The target is the bromodomain of human histone acetyltransferase KAT2A.

Target sequence: KDPDQLYTTLKNLLAQIKSHPSAWPFMEPVKKSEAPDYYEVIRFPIDLKTMTERLRSRYYVTRKLFVADLQRVIANCREYNPPDSEYCRCASALEKFFYFKLKEG

Starting antibody Fv, with VH and VL each numbered sequentially: VH: QVQLVQSGAEVKKPGSSVKVSCKASGYTFTNYAISWVRQAPGQGLEWIGGIYLRDLRTNYNAKFQGRVTITVDKSTTTAYMELSSLRSEDTAVYFCARLDGPRGSGGMDVWGQGTTVTVSS VL: DIQMTQSPSSLSASVGDRVTITCKASQSINKWVAWYQQKPGKAPKFLIYAASNRASGVPDRFSGSGSGTDFTLTISSLQPEDFATYFCQQSYIYPRTFGQGTKLEIK

Co-folded model of the target and the binder:
């Protein structure tokens, strides 16, 4: 398949994900000053800014790699935060959104 | 410095309402939620409800549902809690508190000084 | 609603003692417990979050432990300023609920 077409498809999808109202907790790496124990609990951190950088560096050679990072954004949130927290509510909304978009395409 | 300053003590008759204010300073008001907690004389702590400032979503303890309204004025960085149909059992100190600092803790890291509400018949 | 049950209700101890306060949840709440210290006439002070993490500025003699349903706050060497009532709070689900409190009196 055309690598430039995959890149464009994932770029558009990531832009839609980043524009979602529930994306705000995941836009940048978690600051240690806001969550001092975060990097002791979460071994494989990921965020939407890091995903943008990975996209630009051609790391996402398959759709599977892209989806895996998105799934890890959600999983890390559920691992670190209480289930009815604002952060987990955002994670669930974002997860519903991106699975819907994956079905469309 | 992060600070929550509450309005002064209130004496109320049964059946009336009270509205307590909580002025926030020293942090970005919309980045955190505000919770309200009360403490009857000689008693423990009871969570009343809270408000998330990004979307103004409220959560209320079912015990107070229908009698409590939590609102904010973002321009003055002030939260309000109004409790209606007051009873003598509502006599308590009412606290506001900032939620989730540290992020995701579910804890209340900064508290107002408390507002004593006395309901006497 | 999740019931949080503290024990003991009160205790007396001497300066330098090791003090242990326990908190039991009516269902598993993973690690989602916070602890607070409250002195008479004052607002609660945030001590511990997520069972074992000290809040900023809390002395290292305070420690928390536990997971599931059983949680412990320990003061390793009691100081005169530790006279207070201590509350646990579950932050797992709404509504937030608190233990009944443990009053610590210094002999």
């Amino acid at each position: 398949k055309d690598p430039d077409q995959l890149y464009t498809t994932l770029k558009n999808l990531l832009a839609q994900i980043k524009s979602h109202p529930s994306a705000w907790p995941f836009m940048e790496p978690v600051k240690k000053s806001e969550a001092p124990d975060y990097y002791e609990v979460i071994r494989f951190p990921i965020d939407l800014k890091t995903m943008t950088e990975r996209l630009r560096s051609r790391y996402y050679v398959t759709r599977k790699l892209f989806v895996a990072d998105l799934q890890r954004v959600i999983a890390n949130c559920r691992e670190y935060n209480p289930p009815d927290s604002e952060y987990c509510r955002c994670a669930s909304a974002l997860e519903k959104f991106f699975y819907f978009k994956l079905k469309e395409g | 410095q992060v600070q929550l300053v509450q309005s002064g003590a209130e004496v109320k008759k049964p059946g009336s309402s009270v509205k307590v204010s909580c002025k926030a300073s020293g942090y970005t008001f919309t980045n955190y939620a505000i919770s309200w907690v009360r403490q009857a004389p000689g008693q423990g702590l009871e969570w009343i409800g809270g408000i998330y400032l990004r979307d103004l979503r409220t959560n209320y303890n079912a015990k107070f549902q229908g009698r409590v309204t939590i609102t904010v004025d973002k321009s003055t960085t002030t939260a309000y809690m109004e409790l209606s149909s007051l009873r003598s059992e509502d006599t308590a100190v009412y606290f506001c508190a900032r939620l989730d600092g540290p992020r995701g803790s579910g804890g209340m890291d900064v508290w107002g000084q408390g507002t004593t509400v006395t309901v006497s018949s | 609603d999740i019931q949080m049950t503290q024990s003991p209700s009160s205790l007396s101890a001497s300066v330098g003692d090791r003090v242990t306060i326990t908190c039991k949840a009516s269902q598993s709440i993973n690690k989602w417990v916070a602890w607070y210290q409250q002195k008479p006439g004052k607002a609660p002070k945030f001590l511990i979050y997520a069972a074992s993490n000290r809040a900023s500025g809390v002395p290292d003699r305070f420690s928390g432990s536990g997971s599931g349903t059983d949680f412990t706050l320990t003061i390793s060497s009691l100081q005169p300023e530790d006279f207070a009532t201590y509350f646990c709070q579950q932050s797992y689900i709404y509504p937030r609920t608190f233990g009944q409190g443990t009053k610590l009196e210094i002999k």

All structures and binding effects here come from computation, not from measurement.

## Candidate 1: VH G106E

With G106E in CDR-H3, the antibody is predicted to bind better. VH Gly106 has no lasting contact, whereas the glutamate reaches Pro82 and Ser85 in a target loop. That added packing probably outweighs the loss of contact between VH Pro102 and target Pro36. This candidate becomes the parent, on which further mutations are made.

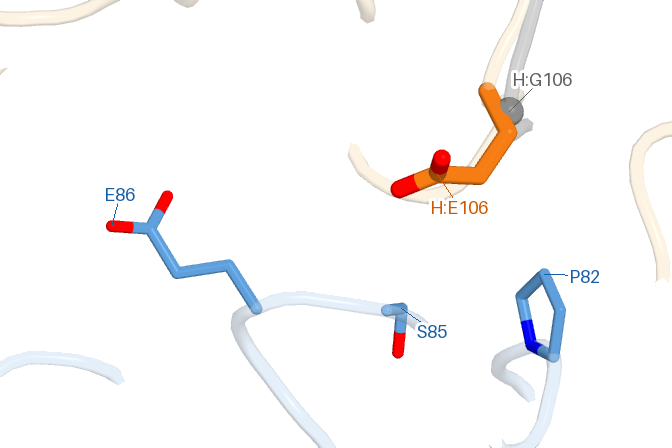
VH G106E beside target Pro82, Ser85 and Glu86, with the old side chain gray, the new one orange and target residues blue. Only one of the repeated predictions is pictured each time, with dashes for its possible hydrogen bonds; the text goes by what most predictions agree on, which may be fewer bonds.

## Candidate 2: VH R103P

R103P, also in CDR-H3, is predicted to bind worse, so the parent stays. VH Arg103 hydrogen-bonds to the target backbone at Pro25 and Glu34. Proline settles against target Val30, Tyr38, Tyr80 and Tyr87 but cannot donate a hydrogen bond. In this version of the loop, the packing apparently does not repay the lost bonds.

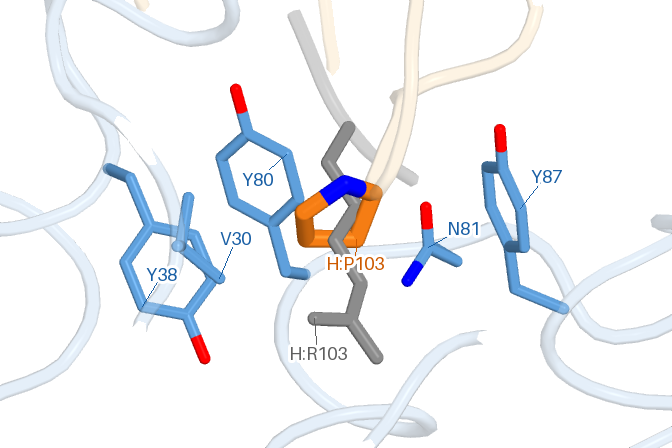
VH R103P among target Val30, Tyr38, Tyr80 and Tyr87, with the old binder overlaid on the new pose.

## Candidate 3: VH G101S, VL I93R

Pairing G101S in CDR-H3 with I93R in CDR-L3 improves predicted binding, and both pass into the parent. VH Ser101 just grazes target Tyr87, while VL Arg93 touches target Asp84 more lightly than isoleucine did. A positive charge near that aspartate may help, as may new packing of VH Arg103 against target Tyr80, but neither mutation is tested alone.

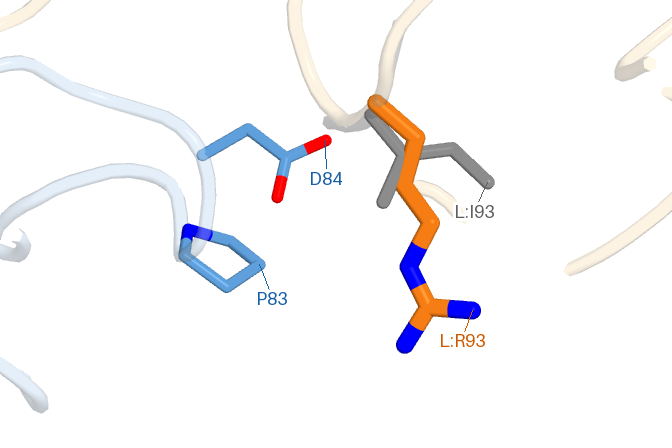
VL I93R beside target Pro83 and Asp84.

## Candidate 4: VL K31Q, S91M, R96H

The combination of K31Q, S91M and R96H is predicted to bind worse. VL Gln31 cannot keep lysine's salt bridge to target Asp37, VL His96 loses a faint contact with target Asp84, and VL Met91 only brushes target Pro82, as serine did. Removing two positive charges near acidic residues may contribute, though VH Glu106 also loses contacts.

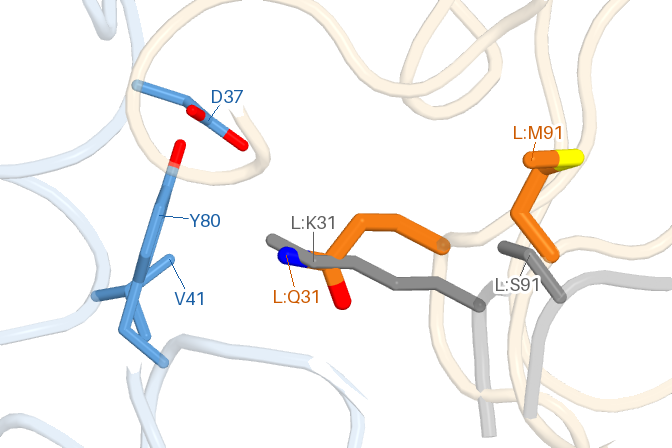
VL K31Q and S91M, shown with target Asp37, Val41 and Tyr80.

## Candidate 5: VH Y52K, R57E

Placing Y52K and R57E in CDR-H2 worsens predicted binding. VH Glu57 turns a like-charge pairing with target Arg89 into a salt bridge. However, VH Lys52 brings a fresh positive charge near that same arginine and gives up tyrosine's packing against target Glu86. The pair may simply relocate the repulsion while sacrificing a useful ring.

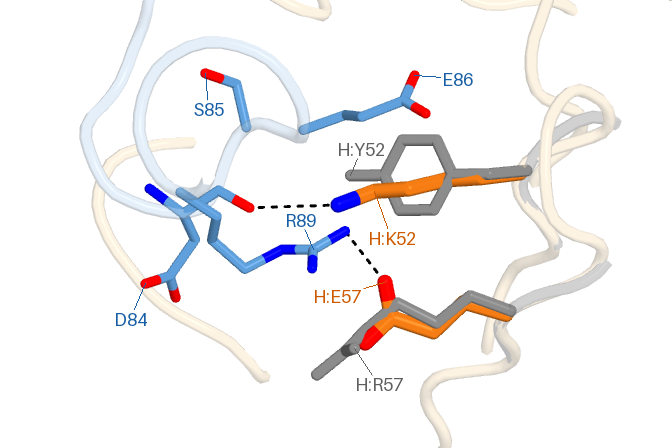
VH Y52K and R57E near target Asp84, Glu86 and Arg89, with the old binder overlaid on the new pose.

## Candidate 6: VH R57W, R103N, E106H

Carrying R57W, R103N and E106H, this candidate is predicted to bind worse. VH Trp57 still lies against target Arg89, and VH Asn103 hydrogen-bonds to target Glu34 and Tyr87 instead of Pro25. VH His106 loses glutamate's hold on target Ser85 and the Glu86 backbone. The whole pose shifts, making the cost hard to assign.

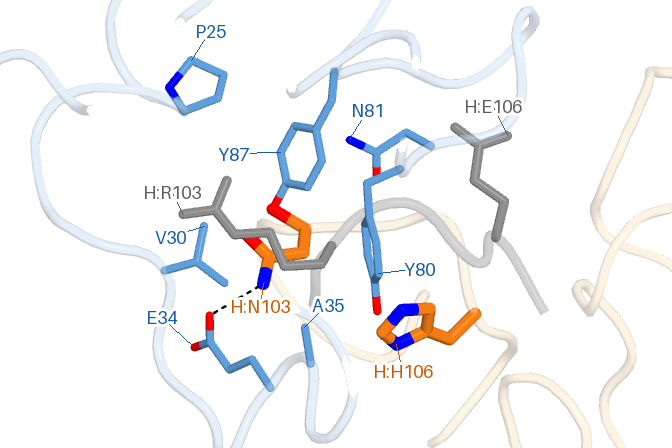
VH R103N and E106H with target Pro25, Glu34, Tyr80 and Tyr87.

## Candidate 7: VH P102H, R103V

Predicted binding is worse with P102H and R103V. VH His102 adds hydrogen bonds to target Glu34 and Tyr87, but VH Val103 rests on target Glu34 and Ala35, leaving arginine's contacts with Pro25, Val30, Tyr80 and Tyr87 behind. The new bonds seem a poor exchange for that packing.

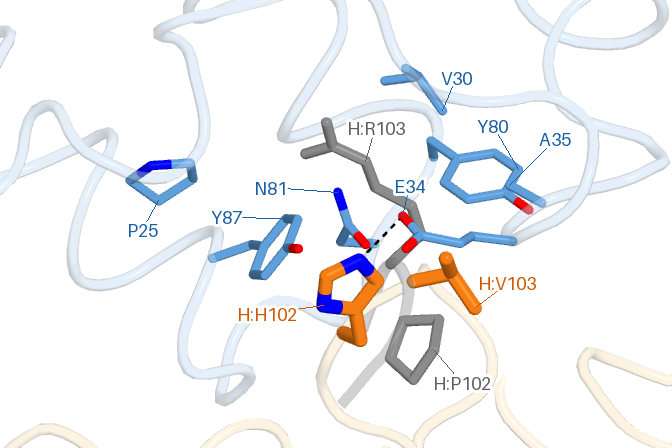
VH P102H and R103V with target Glu34, Ala35, Tyr80 and Tyr87.

## Candidate 8: VH R103K, VL Y94R

R103K together with Y94R is predicted to bind worse. VH Lys103 preserves the charge but contacts only target Glu34, losing both target tyrosines. In CDR-L3, VL Arg94 keeps the backbone hydrogen bond to target Asp84 but approaches the positive target Arg89, whose salt bridge with VH Asp55 disappears. Either mutation could be responsible.

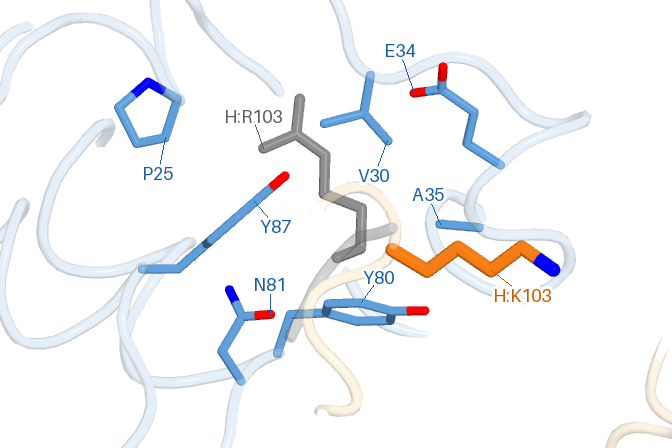
VH R103K with target Pro25, Glu34, Tyr80 and Tyr87.

## Candidate 9: VH Y52F, G107A, VL Y94F

Y52F, G107A and Y94F leave predicted binding about the same, and the parent is kept. VH Phe52 and VL Phe94 retain the tyrosines' contacts with target Glu86 and Asp84, respectively, while VH Ala107 stays clear of the target, like glycine. Neither hydroxyl appears essential in this setting.

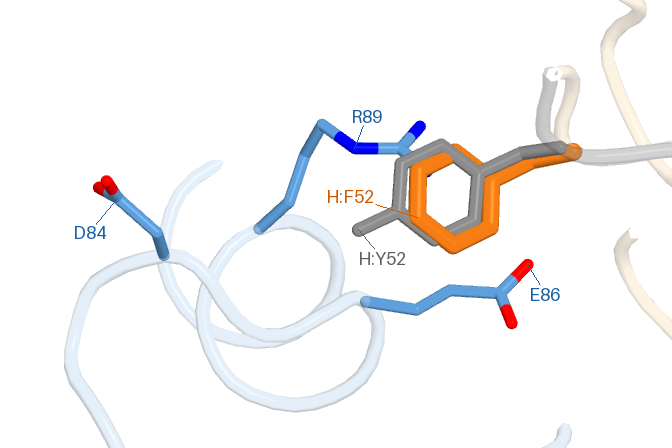
VH Y52F near target Asp84, Glu86 and Arg89.

## Candidate 10: VL K31I

K31I in CDR-L1 is predicted to bind about as well as the parent and is not adopted. The salt bridge to target Asp37 goes, and isoleucine supplies no replacement contact. A surface salt bridge can be worth little, since both charges also interact well with water.

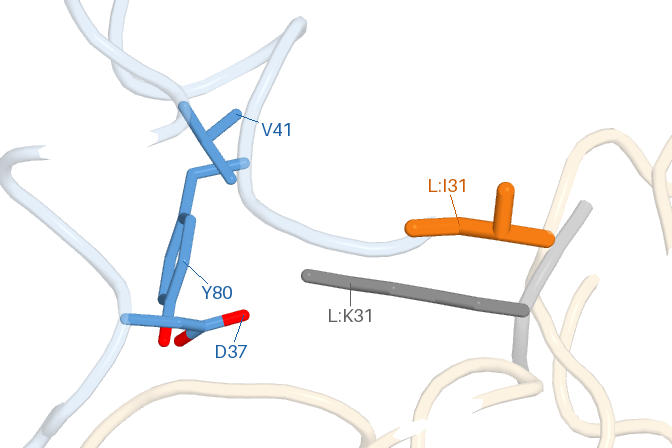
VL K31I with target Asp37, Val41 and Tyr80.

## Candidate 11: VL K31G, R93N

With K31G and R93N, the antibody is predicted to bind worse. VL Gly31 loses the bridge to target Asp37, and VL Asn93 sits against target Asp84 without a complementary charge. Since candidate 10 tolerates losing that bridge, the missing arginine charge or glycine's flexibility is the likelier cause.

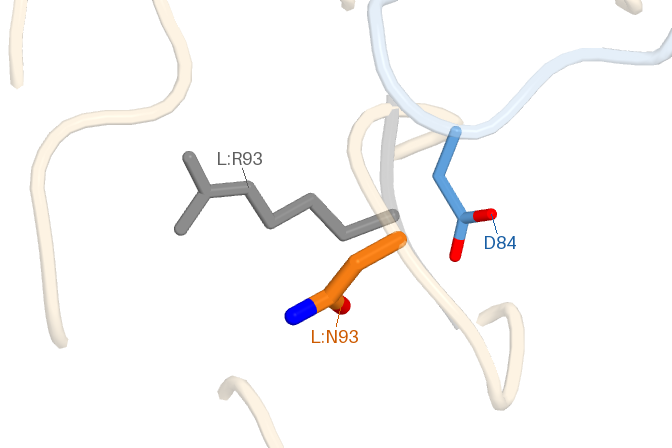
VL R93N beside target Asp84.

## Candidate 12: VH Y52F, R103P, VL V33L

Combining Y52F, R103P and V33L makes predicted binding worse. VH Phe52 stays against target Glu86, and VL position 33 remains out of contact. VH Pro103 meets target Ala35, Tyr80 and Tyr87 but forfeits the bond to Pro25, while VH Glu106 loses its bond to target Glu86. As in candidate 2, lost hydrogen bonds may outweigh the packing.

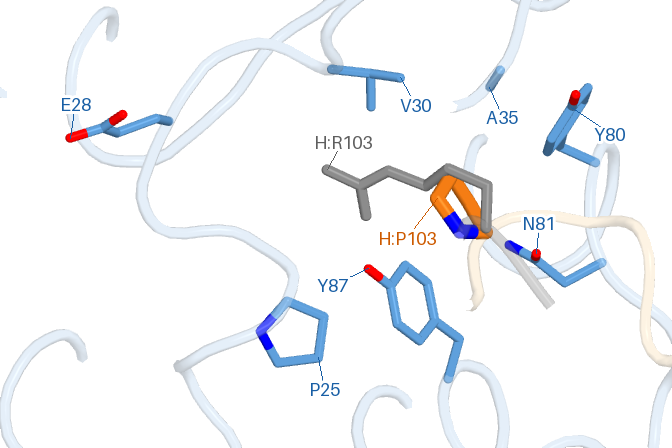
VH R103P with target Pro25, Ala35, Tyr80 and Tyr87.

## Candidate 13: VH Y52F, P102A

Predicted binding is essentially unchanged by Y52F and P102A, so neither is retained. VH Phe52 contacts target Arg89 as well as Glu86. VH Ala102 touches target Glu34 less than proline did, while the backbone of VH Arg103 gains bonds to target Glu34 and Tyr80. Losses elsewhere, including VL Trp32 against target Tyr80, may offset these gains.

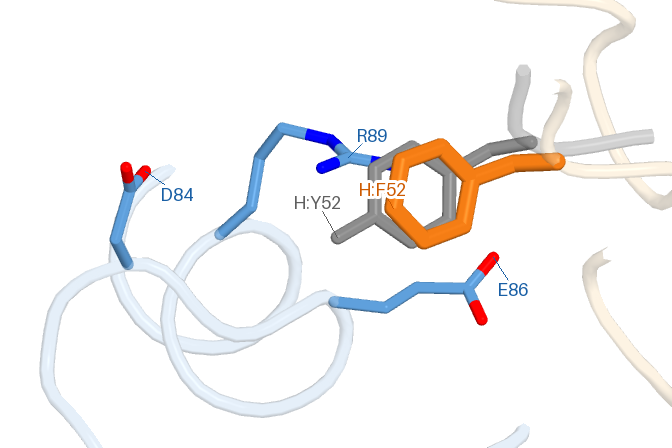
VH Y52F alongside target Asp84, Glu86 and Arg89.

## Candidate 14: VL K31V

K31V makes no clear difference to predicted binding, and the parent stands. Like isoleucine, valine gives up the salt bridge to target Asp37 and finds no other partner. Two single mutations now suggest that this bridge contributes little.

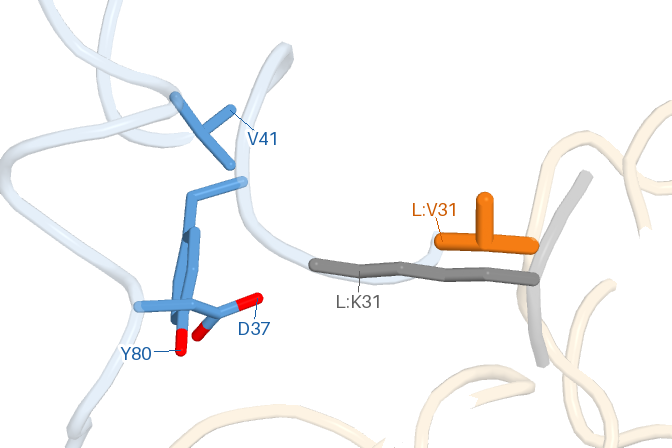
VL K31V with target Asp37, Val41 and Tyr80.

## Candidate 15: VH R57Y, P102A, R103P

The candidate with R57Y, P102A and R103P is predicted to bind far better and becomes the parent. VH Tyr57 keeps the packing against target Arg89 without arginine's repelling charge. VH Pro103 gives up target Pro25 and Val30 but nestles against Glu34, Ala35, Tyr80 and Tyr87, and the VH Ser101 backbone gains a bond to target Tyr87.

In candidates 2 and 12, this proline follows another at VH position 102. Alanine there may free the loop to seat it well, although charge relief at VH position 57 could also explain much of the gain.

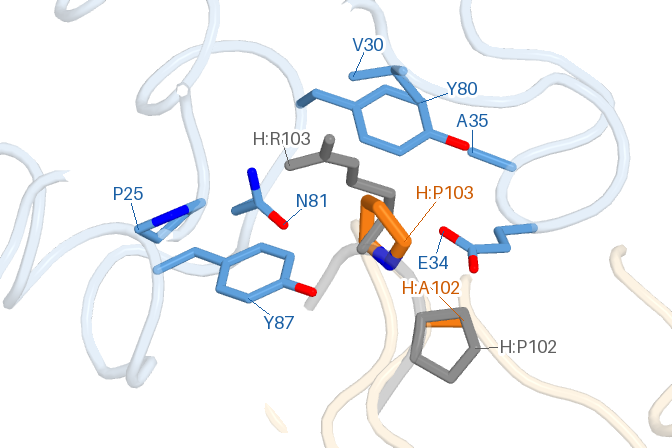
VH P102A and R103P among target Glu34, Ala35, Tyr80 and Tyr87.

## Candidate 16: VH G104S

G104S in CDR-H3 is predicted to bind much like the new parent and is not carried forward. Glycine bonds to target Asn81 through its backbone; serine also bonds there and adds packing against target Asn81 and Pro82. Meanwhile, VH Pro103 loses target Ala35 and Tyr80, so the changes plausibly cancel.

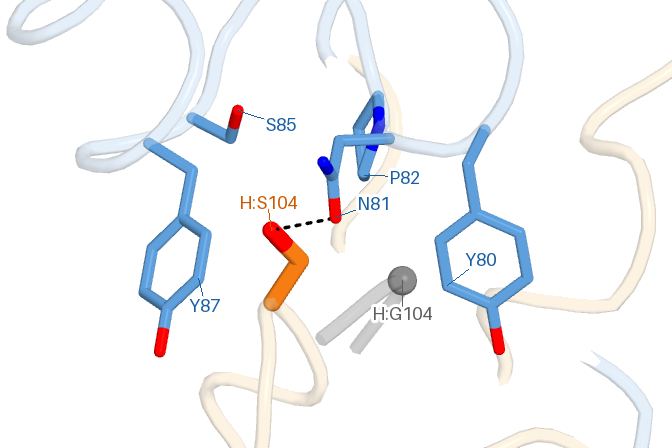
VH G104S with target Tyr80, Asn81 and Pro82.

## Candidate 17: VH Y52F

On its own, Y52F is predicted to bind slightly worse. Either ring lies against target Glu86 and Arg89, so the local contacts do not explain the difference. Taken with candidates 9 and 13, this suggests at most a small benefit from the hydroxyl.

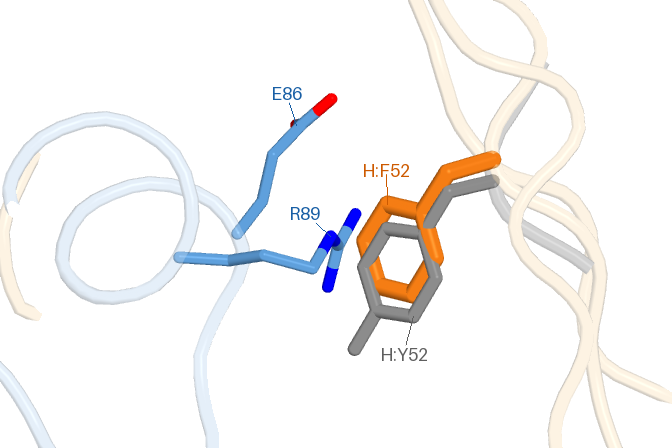
VH Y52F beside target Glu86 and Arg89.

## Candidate 18: VH Y52D

Y52D worsens predicted binding. The aspartate forms a salt bridge with target Arg89 but also sits close to the negative target Glu86. A neutral ring can cover both opposite charges without repelling either, which may be why it fares better here.

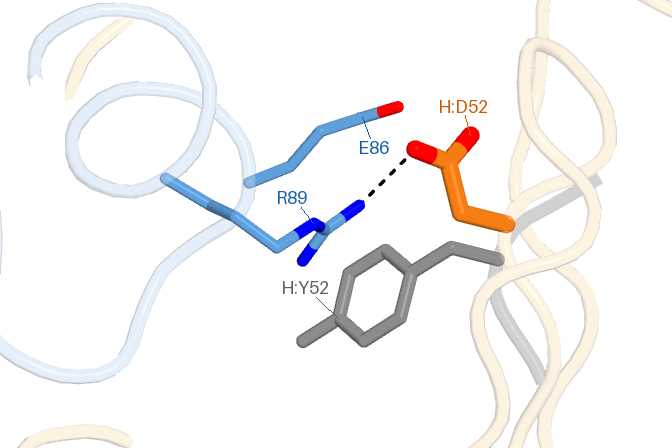
VH Y52D beside target Glu86 and Arg89.

## Candidate 19: VH P103R, VL Y94S

P103R with Y94S is predicted to bind worse. VH Arg103 regains target Pro25 and Val30 but lacks proline's packing against Glu34 and Ala35. VL Ser94 loses the backbone bond and most of the contact with target Asp84. Because both sites change, the result does not isolate a preference for proline.

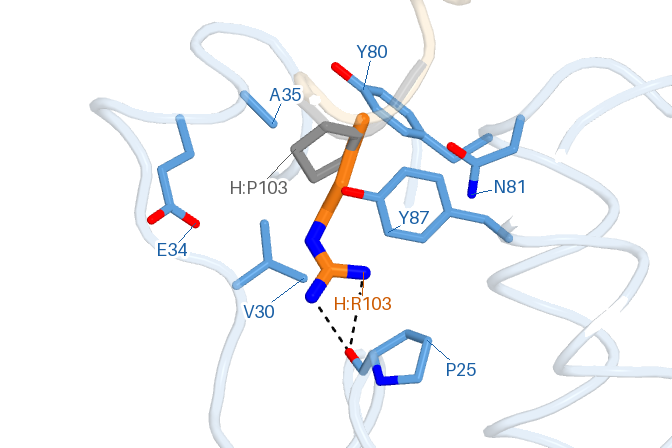
VH P103R with target Pro25, Val30, Glu34, Ala35, Tyr80 and Tyr87.

## The best design and the target's preferences

Candidate 15 is the best of the series and is predicted to bind far better than the start, with a confidently modelled interface. It carries VH R57Y, G101S, P102A, R103P and G106E, plus VL I93R.

Final sequence: VH: QVQLVQSGAEVKKPGSSVKVSCKASGYTFTNYAISWVRQAPGQGLEWIGGIYLRDLYTNYNAKFQGRVTITVDKSTTTAYMELSSLRSEDTAVYFCARLDSAPGSEGMDVWGQGTTVTVSS VL: DIQMTQSPSSLSASVGDRVTITCKASQSINKWVAWYQQKPGKAPKFLIYAASNRASGVPDRFSGSGSGTDFTLTISSLQPEDFATYFCQQSYRYPRTFGQGTKLEIK

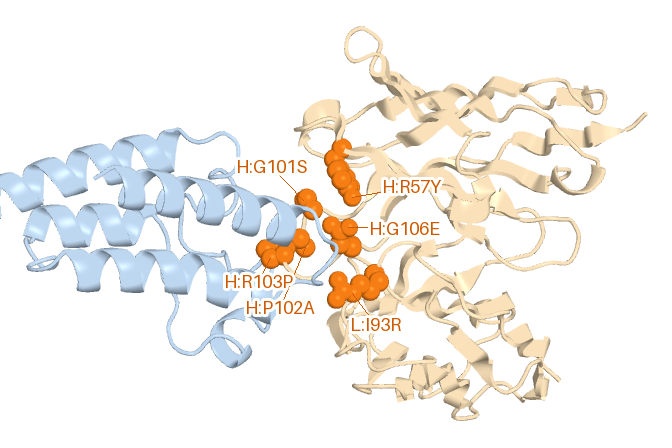
The final complex, with the target pale blue, the binder pale orange and side chains that differ from the start as orange spheres.

The predictions favor a CDR-H3 that packs against target Tyr80 and Tyr87. The best arrangement has VH Pro103 accompanied by Ala102 and Tyr57; without those partners, every candidate replacing VH Arg103 fares worse. Glutamate at VH position 106, reaching target Ser85 and the Glu86 backbone, is the only improvement isolated by a single mutation.

Opposite target Glu86 and Arg89, the favored design has neutral aromatic rings at VH positions 52 and 57, with VH Asp55 supplying the salt bridge. VL Trp32 covers target Tyr80 to Pro82, while VL Tyr92, Arg93, Tyr94 and Arg96 surround target Pro83 and Asp84 with rings, hydrogen bonds and positive charge. The salt bridge from VL Lys31 appears dispensable.

The predictions disfavor a charge at VH position 52. Less certainly, because the evidence comes from combined mutations, they also argue against removing the VL arginines near target Asp84 or the aromatic ring at VL position 94.